# Sequence Edits in an Antibody Fv Against a Eubacteriales Transcriptional Regulator

The target is a transcriptional regulator from Eubacteriales, and the sequence shown may be one domain of it. Residues are numbered sequentially along each chain.

Target: MYLKRLRELREDHDLKQTDIAKLLGIHQPVYSRYERGYQNIPLEHLVKLADFYQVSLDYIFERTEEK

Starting antibody, heavy and light variable domains: VH: QVQLVQSGAEVKKPGSSVKVSCKASGGSISDSGISWVRQAPGQGLEWMGWISLKYRSINYAQKFQGRVIITADESSNTAYMELNSLKSEDTAVYYCAKEERRRRGGGRSRRTGALDIWGQGTMVTVSS VL: DIVLTQTPLSLPVSLGDQASISCRSSQSLKYDEEFKYRHWYLQKPGQSPKLLIYKVSNRFSGVPDRFSGSGSGTDFTLKISRVEAEDLGVYFCSQNFLGRNFTFGAGTKLELK

Here is the predicted structure of the unmutated complex.
């Protein structure tokens, strides 16, 4: 599943993939695969990112048009 | 250059409410969050809360939770702060402030992460 | 909430002096320090605050190079190498998380002796 809003949120905050990988306790290539859609992000990491960015999971899943 | 222009000074009675407006020009209020910060006469700066239309998120400082309502209207490019149940200690200058977003080639802007654009301030006097 | 302790609260100087203002934050357990942004503002009498230094050490546009910021961990410092009359006013340190949840130090009044 490709979640384009993960990249958009990260870039909007001027963060590197290595910053997010460190936040999640994973290696940068693993996070890169999540962000590019080559591997599904685990739910626990997704919830942590929603809290970190202060957005809903619905926003990340593109299930709401509301920002 | 983004500018924030606030509504004029107000004199209020204790127990009433005030609603201060903050209109942006030269840019959109939705490109970054809008904070409200107050300063009582001769005192320091006190952050009241923040709204982001982009992230559909609102945060209030604990001190103001339950008394402050922060809203924004993208169509009028205006943010609002309403403070209810006013007391004399609410006498202060109220500021809106935001981070300026600048785009560079490639569609990404450099962020200060700070409040680099401030409105002129709105004096609210609460007297009995 | 993060509490910022700013010292000194009043700093009398002569023009040309070096000035140093310190700010210390309380600990936070939620996120690593790199996501907690630290800034300095100057408020001159009758004016809105103006950003001087963002993210510890970066001078905002138009800020003279006599202003410098440094720090690590919970401590950060603003230095002015040679105070000029236009530098007088109240300096505030601040901290926030990703553009929100700002807190401010109590302020340091930089004033002539």
């Amino acid at each position: 599943m490709y979640l384009k809003r993960l990249r958009e949120l990260r870039e909007d905050h001027d963060l590197k993939q290595t910053d997010i990988a460190k936040l999640l306790g994973i290696h940068q290539p693993v996070y890169s695969r999540y962000e590019r859609g080559y591997q599904n992000i685990p739910l626990e990491h997704l919830v942590k990112l929603a809290d970190f960015y202060q957005v809903s999971l619905d926003y990340i899943f593109e299930r709401t048009e509301e920002k | 250059q983004v500018q924030l222009v606030q509504s004029g000074a107000e004199v209020k009675k204790p127990g009433s409410s005030v609603k201060v407006s903050c209109k942006a020009s030269g840019g959109s209020i939705s490109d970054s969050g809008i904070s409200w910060v107050r300063q009582a006469p001769g005192q320091g700066l006190e952050w009241m809360g923040w709204i982001s239309l982009k992230y559909r998120s609102i945060n209030y400082a604990q001190k103001f939770q339950g008394r402050v309502i922060i809203t924004a209207d993208e169509s009028s490019n205006t943010a609002y702060m309403e403070l209810n149940s006013l007391k004399s200690e609410d006498t202060a200058v109220y500021y809106c402030a935001k981070e300026e977003r600048r785009r560079r080639g490639g569609g990404r802007s450099r962020r200060t992460g700070a409040l680099d654009i401030w409105g002129q301030g709105t004096m609210v006097t609460v007297s009995s | 909430d993060i509490v910022l302790t700013q010292t000194p609260l009043s700093l009398p100087v002569s023009l040309g002096d070096q000035a140093s203002i310190s700010c210390r934050s309380s600990q936070s357990l939620k996120y690593d320090e790199e996501f907690k942004y630290r800034h300095w503002y100057l408020q001159k009498p009758g004016q809105s605050p103006k950003l001087l230094i963002y993210k510890v050490s970066n001078r905002f546009s138009g800020v003279p190079d006599r202003f410098s910021g440094s720090g690590s961990g919970t401590d950060f410092t603003l230095k002015i190498s040679r105070v000029e009359a236009e530098d007088l006013g109240v300096y505030f340190c601040s901290q926030n998380f990703l553009g929100r949840n700002f807190t401010f130090g109590a302020g340091t009044k930089l004033e002539l002796k």

Every structure and every outcome below is computed by a model; none has been measured in an experiment.

## Light L98H

The first variant replaces one residue in CDR-L3. In the starting antibody, light L98 lies against target H13 and F52, two helix residues. Once light L98H is introduced, the interaction between this binder and the target is predicted to weaken. The model gives no reliable placement for the new histidine, so its contacts cannot be read. A likely reason is that histidine is more polar than leucine and suits the greasy face of F52 less well. The starting antibody remains the running best.

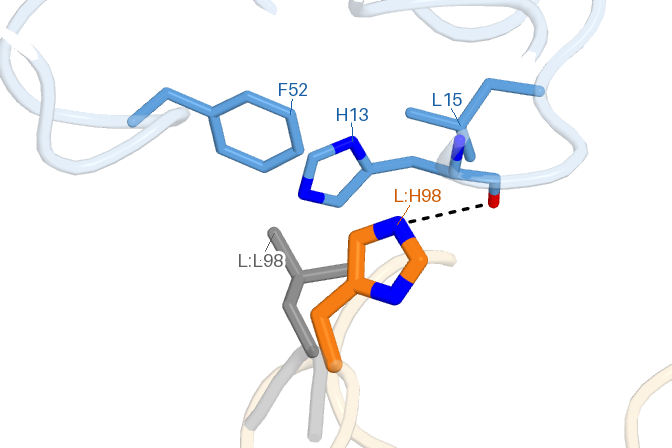
Close-up of light L98H, with the old side chain in gray, the new one in orange and target residues H13, L15 and F52 in blue. These views use one predicted model apiece and draw its polar contacts as dashes; the discussion ignores those that don't recur across predictions.

## Heavy L53E, heavy R111N and light L98S

This variant combines three edits. Heavy L53, in CDR-H2, makes only marginal contact with target K67. Heavy R111, in CDR-H3, reaches the backbone of target D12 with its side chain, lies against H13 and D14, and hydrogen-bonds to D14 through its own backbone. Light L98 again covers H13 and F52. After the three edits, the binder is predicted to hold on to the target more loosely than the running best does. None of the new residues is placed with confidence. Serine at light 98 is small and polar, so lost hydrophobic cover over F52 may contribute, but the three effects cannot be separated. Nothing is carried forward.

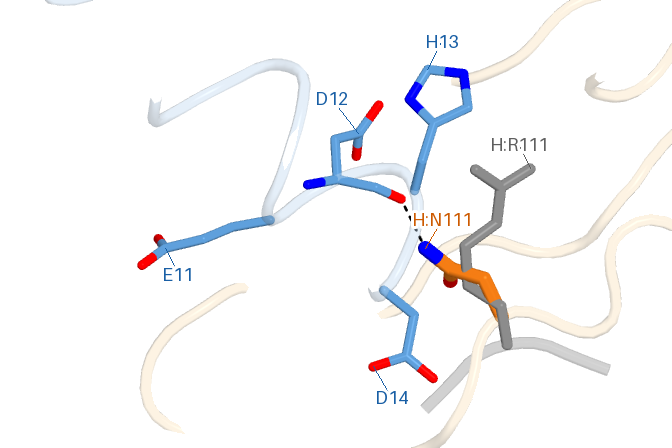
Close-up of heavy R111N, with target residues E11, D12, H13 and D14.

## Heavy S57M, light E34D and light L98K

Heavy S57, in CDR-H2, makes only slight contact with target Q54. Light E34, in CDR-L1, lies along target K22 and forms a salt bridge with it. Light L98 holds its place against H13 and F52. Probably, this combination leaves the binder binding the target less tightly, according to the model. The predicted pose is too uncertain to show where the new side chains go. Lysine puts a charge where leucine offered a hydrophobic surface, which plausibly hurts, although the other two edits may share the blame. The running best is unchanged.

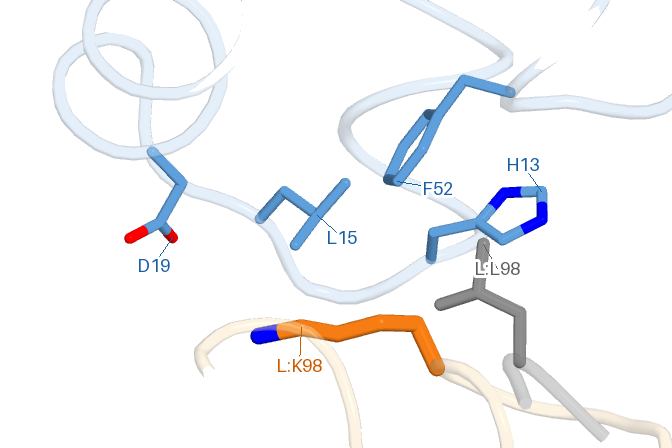
Close-up of light L98K, with target residues H13, L15, D19 and F52.

## Heavy R101H, heavy R111D and light E34D

Two of these edits fall in CDR-H3. Heavy R101 forms a salt bridge with target D12, and heavy R111 makes the contacts with D12, H13 and D14 described above. The third shortens light E34, the partner of target K22, by one carbon while keeping its charge. Once these edits are introduced, the interaction between this binder and the target is predicted to weaken. No dependable contacts emerge for the replacements. The target is acidic here, with E11, D12 and D14 close together, so an aspartate at heavy 111 probably meets repulsion where an arginine met attraction. The variant is set aside.

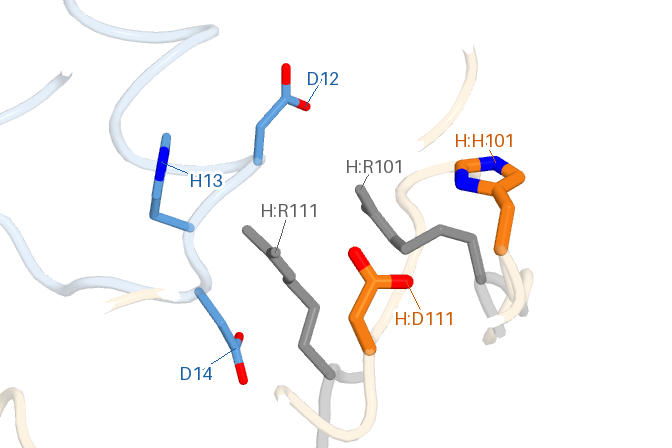
Close-up of heavy R111D and heavy R101H, with target residues D12, H13 and D14.

## Heavy K54R, heavy R108P and light E34I

Heavy K54, in CDR-H2, forms a salt bridge with target D12. Heavy R108, in CDR-H3, lies against E11 and forms a salt bridge with D14. Light E34 pairs with K22. After these edits, the binder is predicted to hold on to the target about as tightly as the running best does. Heavy R54 keeps the salt bridge with D12, as expected of one basic residue replacing another. Heavy P108 has no lasting contact, while light I34 moves against D19. Heavy R56 loses its packing on E66 and K67, and light F35 its contact with L23. Gains and losses may offset each other. With no predicted improvement, the starting antibody still leads.

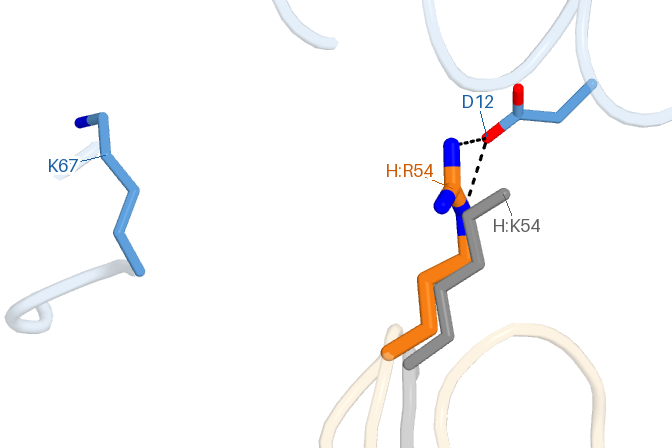
Close-up of heavy K54R, with target residues D12 and K67.

## Heavy K54R, heavy R111N and light R100K

Heavy K54R returns, now with two other edits. Heavy R111 makes its contacts with D12, H13 and D14, and light R100, in CDR-L3, lies on target Q54 while its side chain hydrogen-bonds to the backbone of F52. Probably, the combination leaves the binder binding the target more tightly, in the model's estimate. Heavy R54 retains the D12 salt bridge and adds a hydrogen bond from its backbone to Y59. Heavy N111 keeps both hydrogen bonds, to the D12 backbone and to D14, but not the packing. Light K100 stays on Q54 and now reaches the backbone of Y53. Elsewhere, heavy R101 and light Y37 gain hydrogen bonds to the backbones of D12 and H13, while heavy R108 loses its salt bridge with D14. Asparagine can plausibly serve at heavy 111 because it is polar and uncharged, though the gain belongs to the set. All three edits enter the new running best.

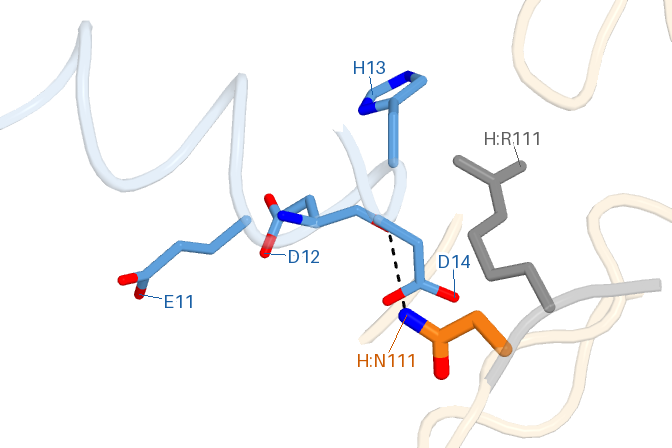
Close-up of heavy R111N, with target residues E11, D12, H13 and D14.

## Heavy Y55E, heavy R110K and heavy N111S

Heavy Y55, in CDR-H2, lies among target L9, D12, H13, V55 and Y59 and hydrogen-bonds to D12. Heavy R110 only grazes D14, and heavy N111 hydrogen-bonds to D12 and D14. Once the three edits are introduced, the interaction between this binder and the target is predicted to weaken greatly. The new residues have no trustworthy positions. Glutamate lacks tyrosine's aromatic ring and brings a negative charge towards D12, a plausible source of much of the loss. The running best keeps its tyrosine, arginine and asparagine.

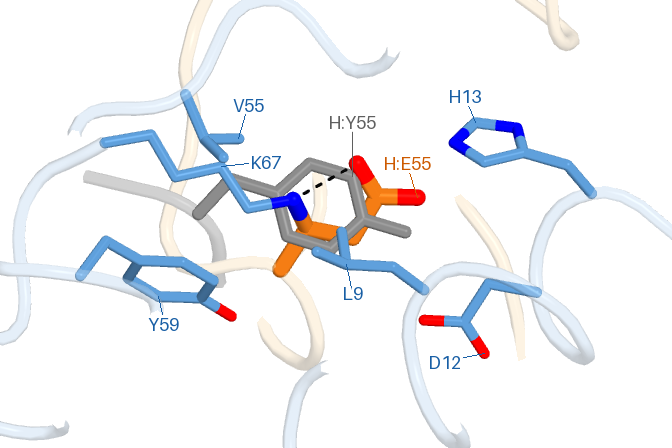
Close-up of heavy Y55E, with target residues L9, D12, H13, V55, Y59 and K67.

## Heavy Y55R, light Y31W and light F97L

Heavy Y55 has the broad contacts just described. Light Y31, in CDR-L1, lies on target L23 and F52, and light F97, in CDR-L3, also covers F52. After these edits, the binder is predicted to hold on to the target more loosely than the running best does. The model cannot place the substitutes convincingly. Arginine could in principle attract D12, but it lacks the aromatic ring that tyrosine sets among L9, V55 and Y59, and this may matter more. The individual contributions stay unresolved, and no edit is kept.

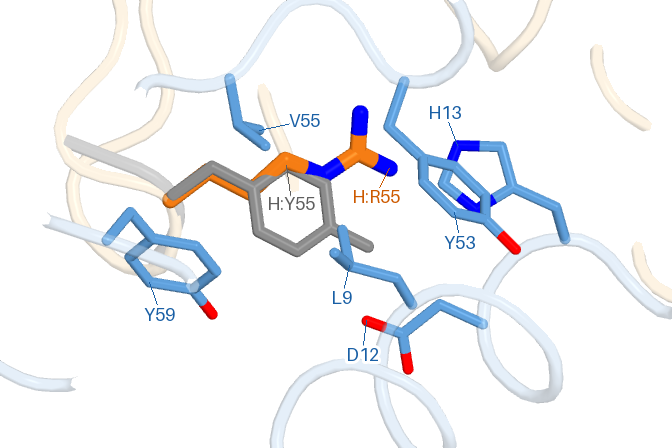
Close-up of heavy Y55R, the variant laid onto the earlier design's pose, with target residues L9, D12, H13, Y53, V55 and Y59.

## Heavy R108P, heavy R110Y and light E34R

In the running best, heavy R108 has no lasting target contact and heavy R110 only grazes D14. Light E34 forms a salt bridge with K22 but also sits near D19, which carries the same negative charge. Probably, this trio leaves the binder binding the target more tightly, as modelled. Heavy P108 now lies on E11, heavy Y110 on D14, and light R34 along K22. Heavy R104 gains a salt bridge with D14, and heavy N111 exchanges its earlier hydrogen bonds for one between its backbone and that of D12. Heavy R101 loses its hydrogen bond to the D12 backbone. Relief of the repulsion between light E34 and D19 is one possible reason, but no single edit can claim the gain. All three are carried forward.

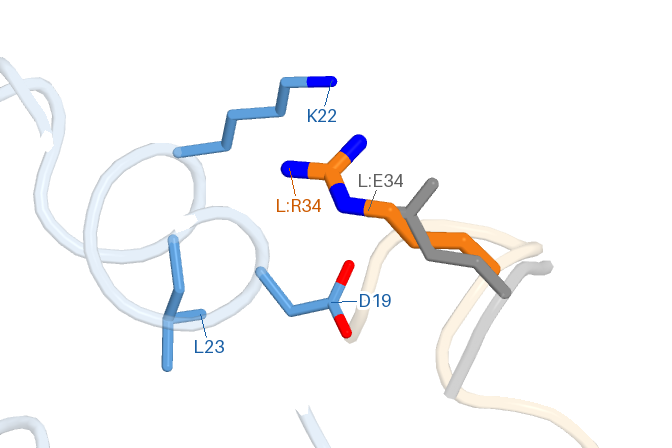
Close-up of light E34R, with target residues D19, K22 and L23.

## Light K100H

Light K100, in CDR-L3, lies on target Q54. Once light K100H is introduced, the interaction between this binder and the target is predicted to persist essentially unaltered. Histidine occupies the same surface of Q54, which probably accounts for the similar result. Farther away, heavy R56 comes to rest on T64, while light K30 and light Y31 lose their contacts with D51, and light Y31 also leaves L23. Lysine stays in the running best.

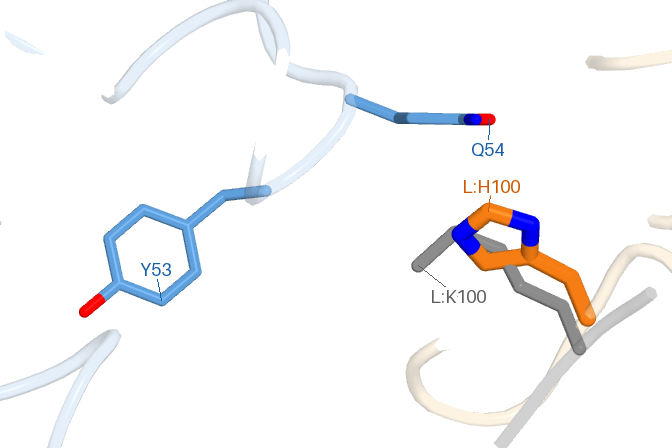
Close-up of light K100H, with target residues Y53 and Q54.

## Heavy Y55F, heavy R56A and heavy S57R

These three neighbors lie in CDR-H2. Heavy Y55 contacts L9, D12, H13, V55 and Y59, with a hydrogen bond to D12; heavy R56 has no lasting contact; and heavy S57 hydrogen-bonds to the backbone of Q54. After the edits, the binder is predicted to hold on to the target far more loosely than the running best does. The whole pose shifts. Heavy F55 touches only V55 and Y59, heavy A56 touches nothing steadily, and heavy R57 lies on Q54 and V55 with a hydrogen bond to the V55 backbone. Phenylalanine keeps the ring but lacks the hydroxyl needed for the D12 hydrogen bond, a likely part of the loss. The variant is not retained.

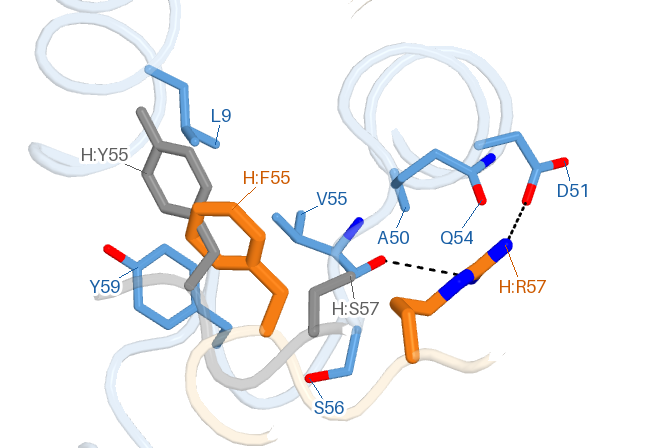
Close-up of heavy Y55F and heavy S57R, with target residues L9, A50, D51, Q54, V55, S56 and Y59.

## Heavy S57E, heavy N59W and heavy Y110Q

Heavy S57 and heavy N59, both in CDR-H2, hydrogen-bond to target Q54, the former to its backbone. Heavy Y110, in CDR-H3, lies on D14. Probably, the combination leaves the binder binding the target less tightly, the model suggests. Heavy E57 shifts to V55 and the backbone of S56, heavy W59 still engages Q54, and heavy Q110 has no lasting contact. The heavy R104 salt bridge with D14 and heavy P108's contact with E11 also disappear. Glutamine lacks tyrosine's aromatic surface, which may explain the emptier space beside D14. The running best stands.

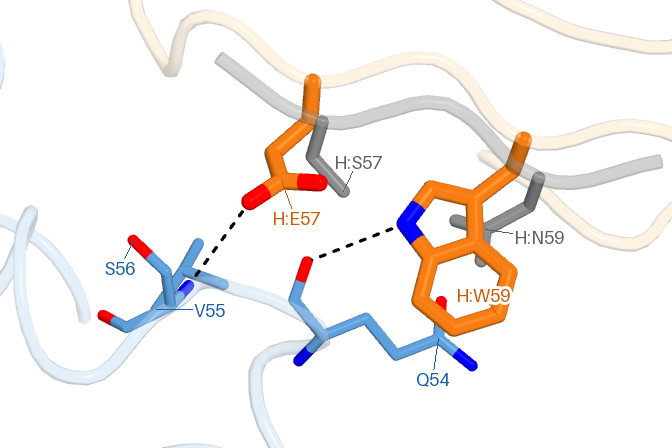
Close-up of heavy S57E and heavy N59W, with target residues Q54, V55 and S56.

## Light K36I

Light K36 sits in CDR-L1 without a lasting target contact. Once light K36I is introduced, the interaction between this binder and the target is predicted to strengthen. Isoleucine touches nothing on the target either. Heavy R56 gains contact with T64, while light K30 and light Y31 lose theirs with D51, and light Y31 leaves L23. Light K100H shows the same shifts without a predicted gain, so the contacts do not explain this result. The edit joins the running best.

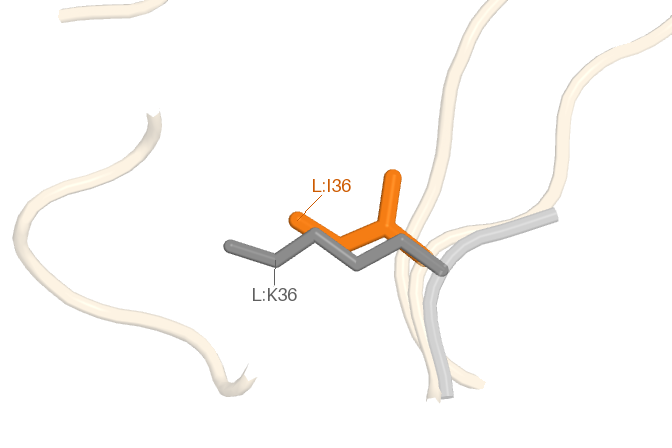
Close-up of light K36I, where no target residue is close enough to be drawn.

## Heavy S109V, heavy N111D and light F97Y

Heavy S109, in CDR-H3, brushes E11 and D12. Its neighbor heavy N111 pairs backbone to backbone with D12, and light F97 lies on F52. After these edits, the binder is predicted to hold on to the target much more loosely than the running best does. No replacement has a well-defined position. As before, an aspartate at heavy 111 adds negative charge to an acidic patch, which probably counts against it, but the other edits may contribute. None is adopted.

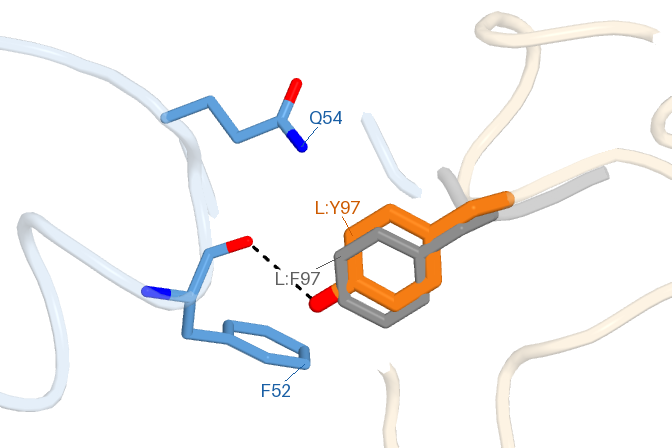
Close-up of light F97Y, with target residues F52 and Q54.

## Light K100R

This edit restores the starting residue at light 100, where lysine lies on Q54. Probably, light K100R leaves the binder binding the target just as tightly, by the model's estimate. Arginine stays on Q54 and regains its hydrogen bond to the F52 backbone, while light N101 loses its own to Q54. One polar contact seems to replace another. Lysine is kept.

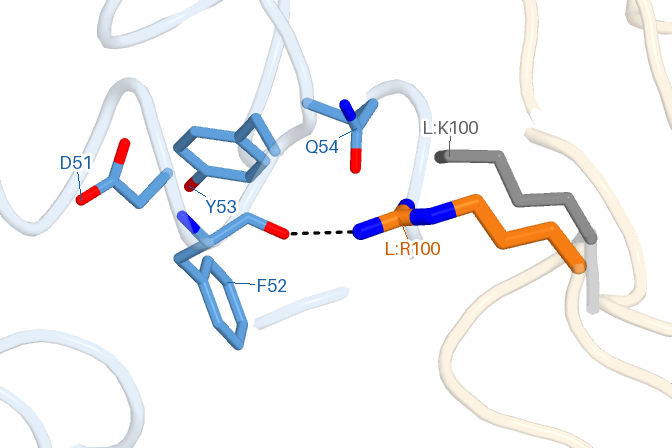
Close-up of light K100R, with target residues D51, F52, Y53 and Q54.

## Heavy N59K

Heavy N59 hydrogen-bonds to Q54 from CDR-H2. Once heavy N59K is introduced, the interaction between this binder and the target is predicted to persist at about the same strength. Lysine lies on Q54 without that hydrogen bond, and heavy R56 gains one to T64. These changes may balance. Asparagine remains.

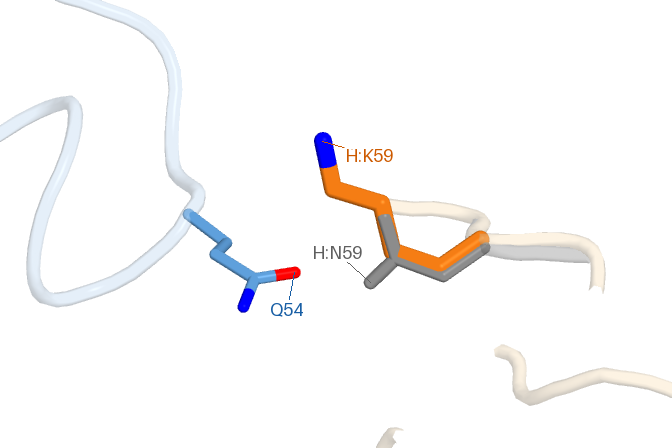
Close-up of heavy N59K, with target residue Q54.

## The final antibody

The overall best is the variant completed by light K36I. It carries heavy K54R, R108P, R110Y and R111N with light E34R, K36I and R100K, and is predicted to bind far better than the starting antibody. Its modelled interface is only moderately confident.

Final antibody, heavy and light variable domains: VH: QVQLVQSGAEVKKPGSSVKVSCKASGGSISDSGISWVRQAPGQGLEWMGWISLRYRSINYAQKFQGRVIITADESSNTAYMELNSLKSEDTAVYYCAKEERRRRGGGPSYNTGALDIWGQGTMVTVSS VL: DIVLTQTPLSLPVSLGDQASISCRSSQSLKYDERFIYRHWYLQKPGQSPKLLIYKVSNRFSGVPDRFSGSGSGTDFTLKISRVEAEDLGVYFCSQNFLGKNFTFGAGTKLELK

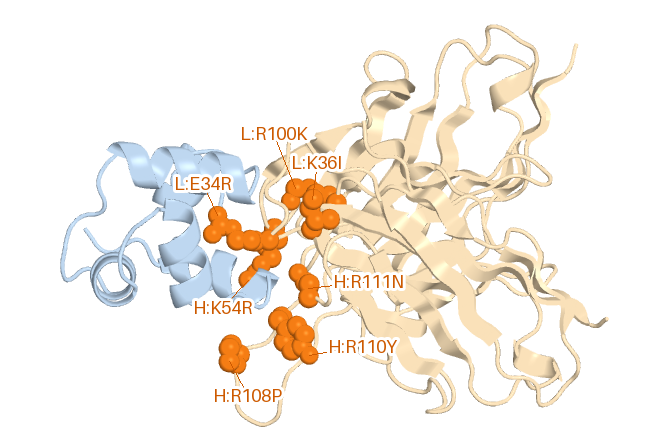
The whole final complex, with the target in pale blue, the binder in pale orange and the side chains that differ from the start as orange spheres.

## What this target wants from a binder

The predictions favor basic side chains facing the target's acidic patch of E11, D12 and D14. Heavy R54, R101 and R104 supply them in the final model. Acid at heavy 111 is best avoided: aspartate appears there only in variants predicted to be weaker. Asparagine is acceptable in the right company, since it occurs in both weaker and stronger combinations.

Heavy 55 appears to need tyrosine, with both its ring and its hydroxyl. Glutamate, arginine and phenylalanine all coincide with predicted losses, though always alongside other edits. Around F52, the predictions favor hydrophobic residues. Light L98 has the clearest support, because histidine alone weakens the predicted binding there; light F97 is supported only by combined edits.

Near D19 and K22, arginine at light 34 belongs to a stronger set, isoleucine to a neutral one and aspartate to weaker ones, which hints that negative charge is unwelcome. Proline at heavy 108 and tyrosine at heavy 110 arrive together in an improved set, so their separate worth is unknown. Beside Q54, light 100 tolerates lysine, arginine or histidine, and heavy 59 accepts asparagine or lysine. Light K36I is a reminder that a predicted gain can come from a position that never touches the target.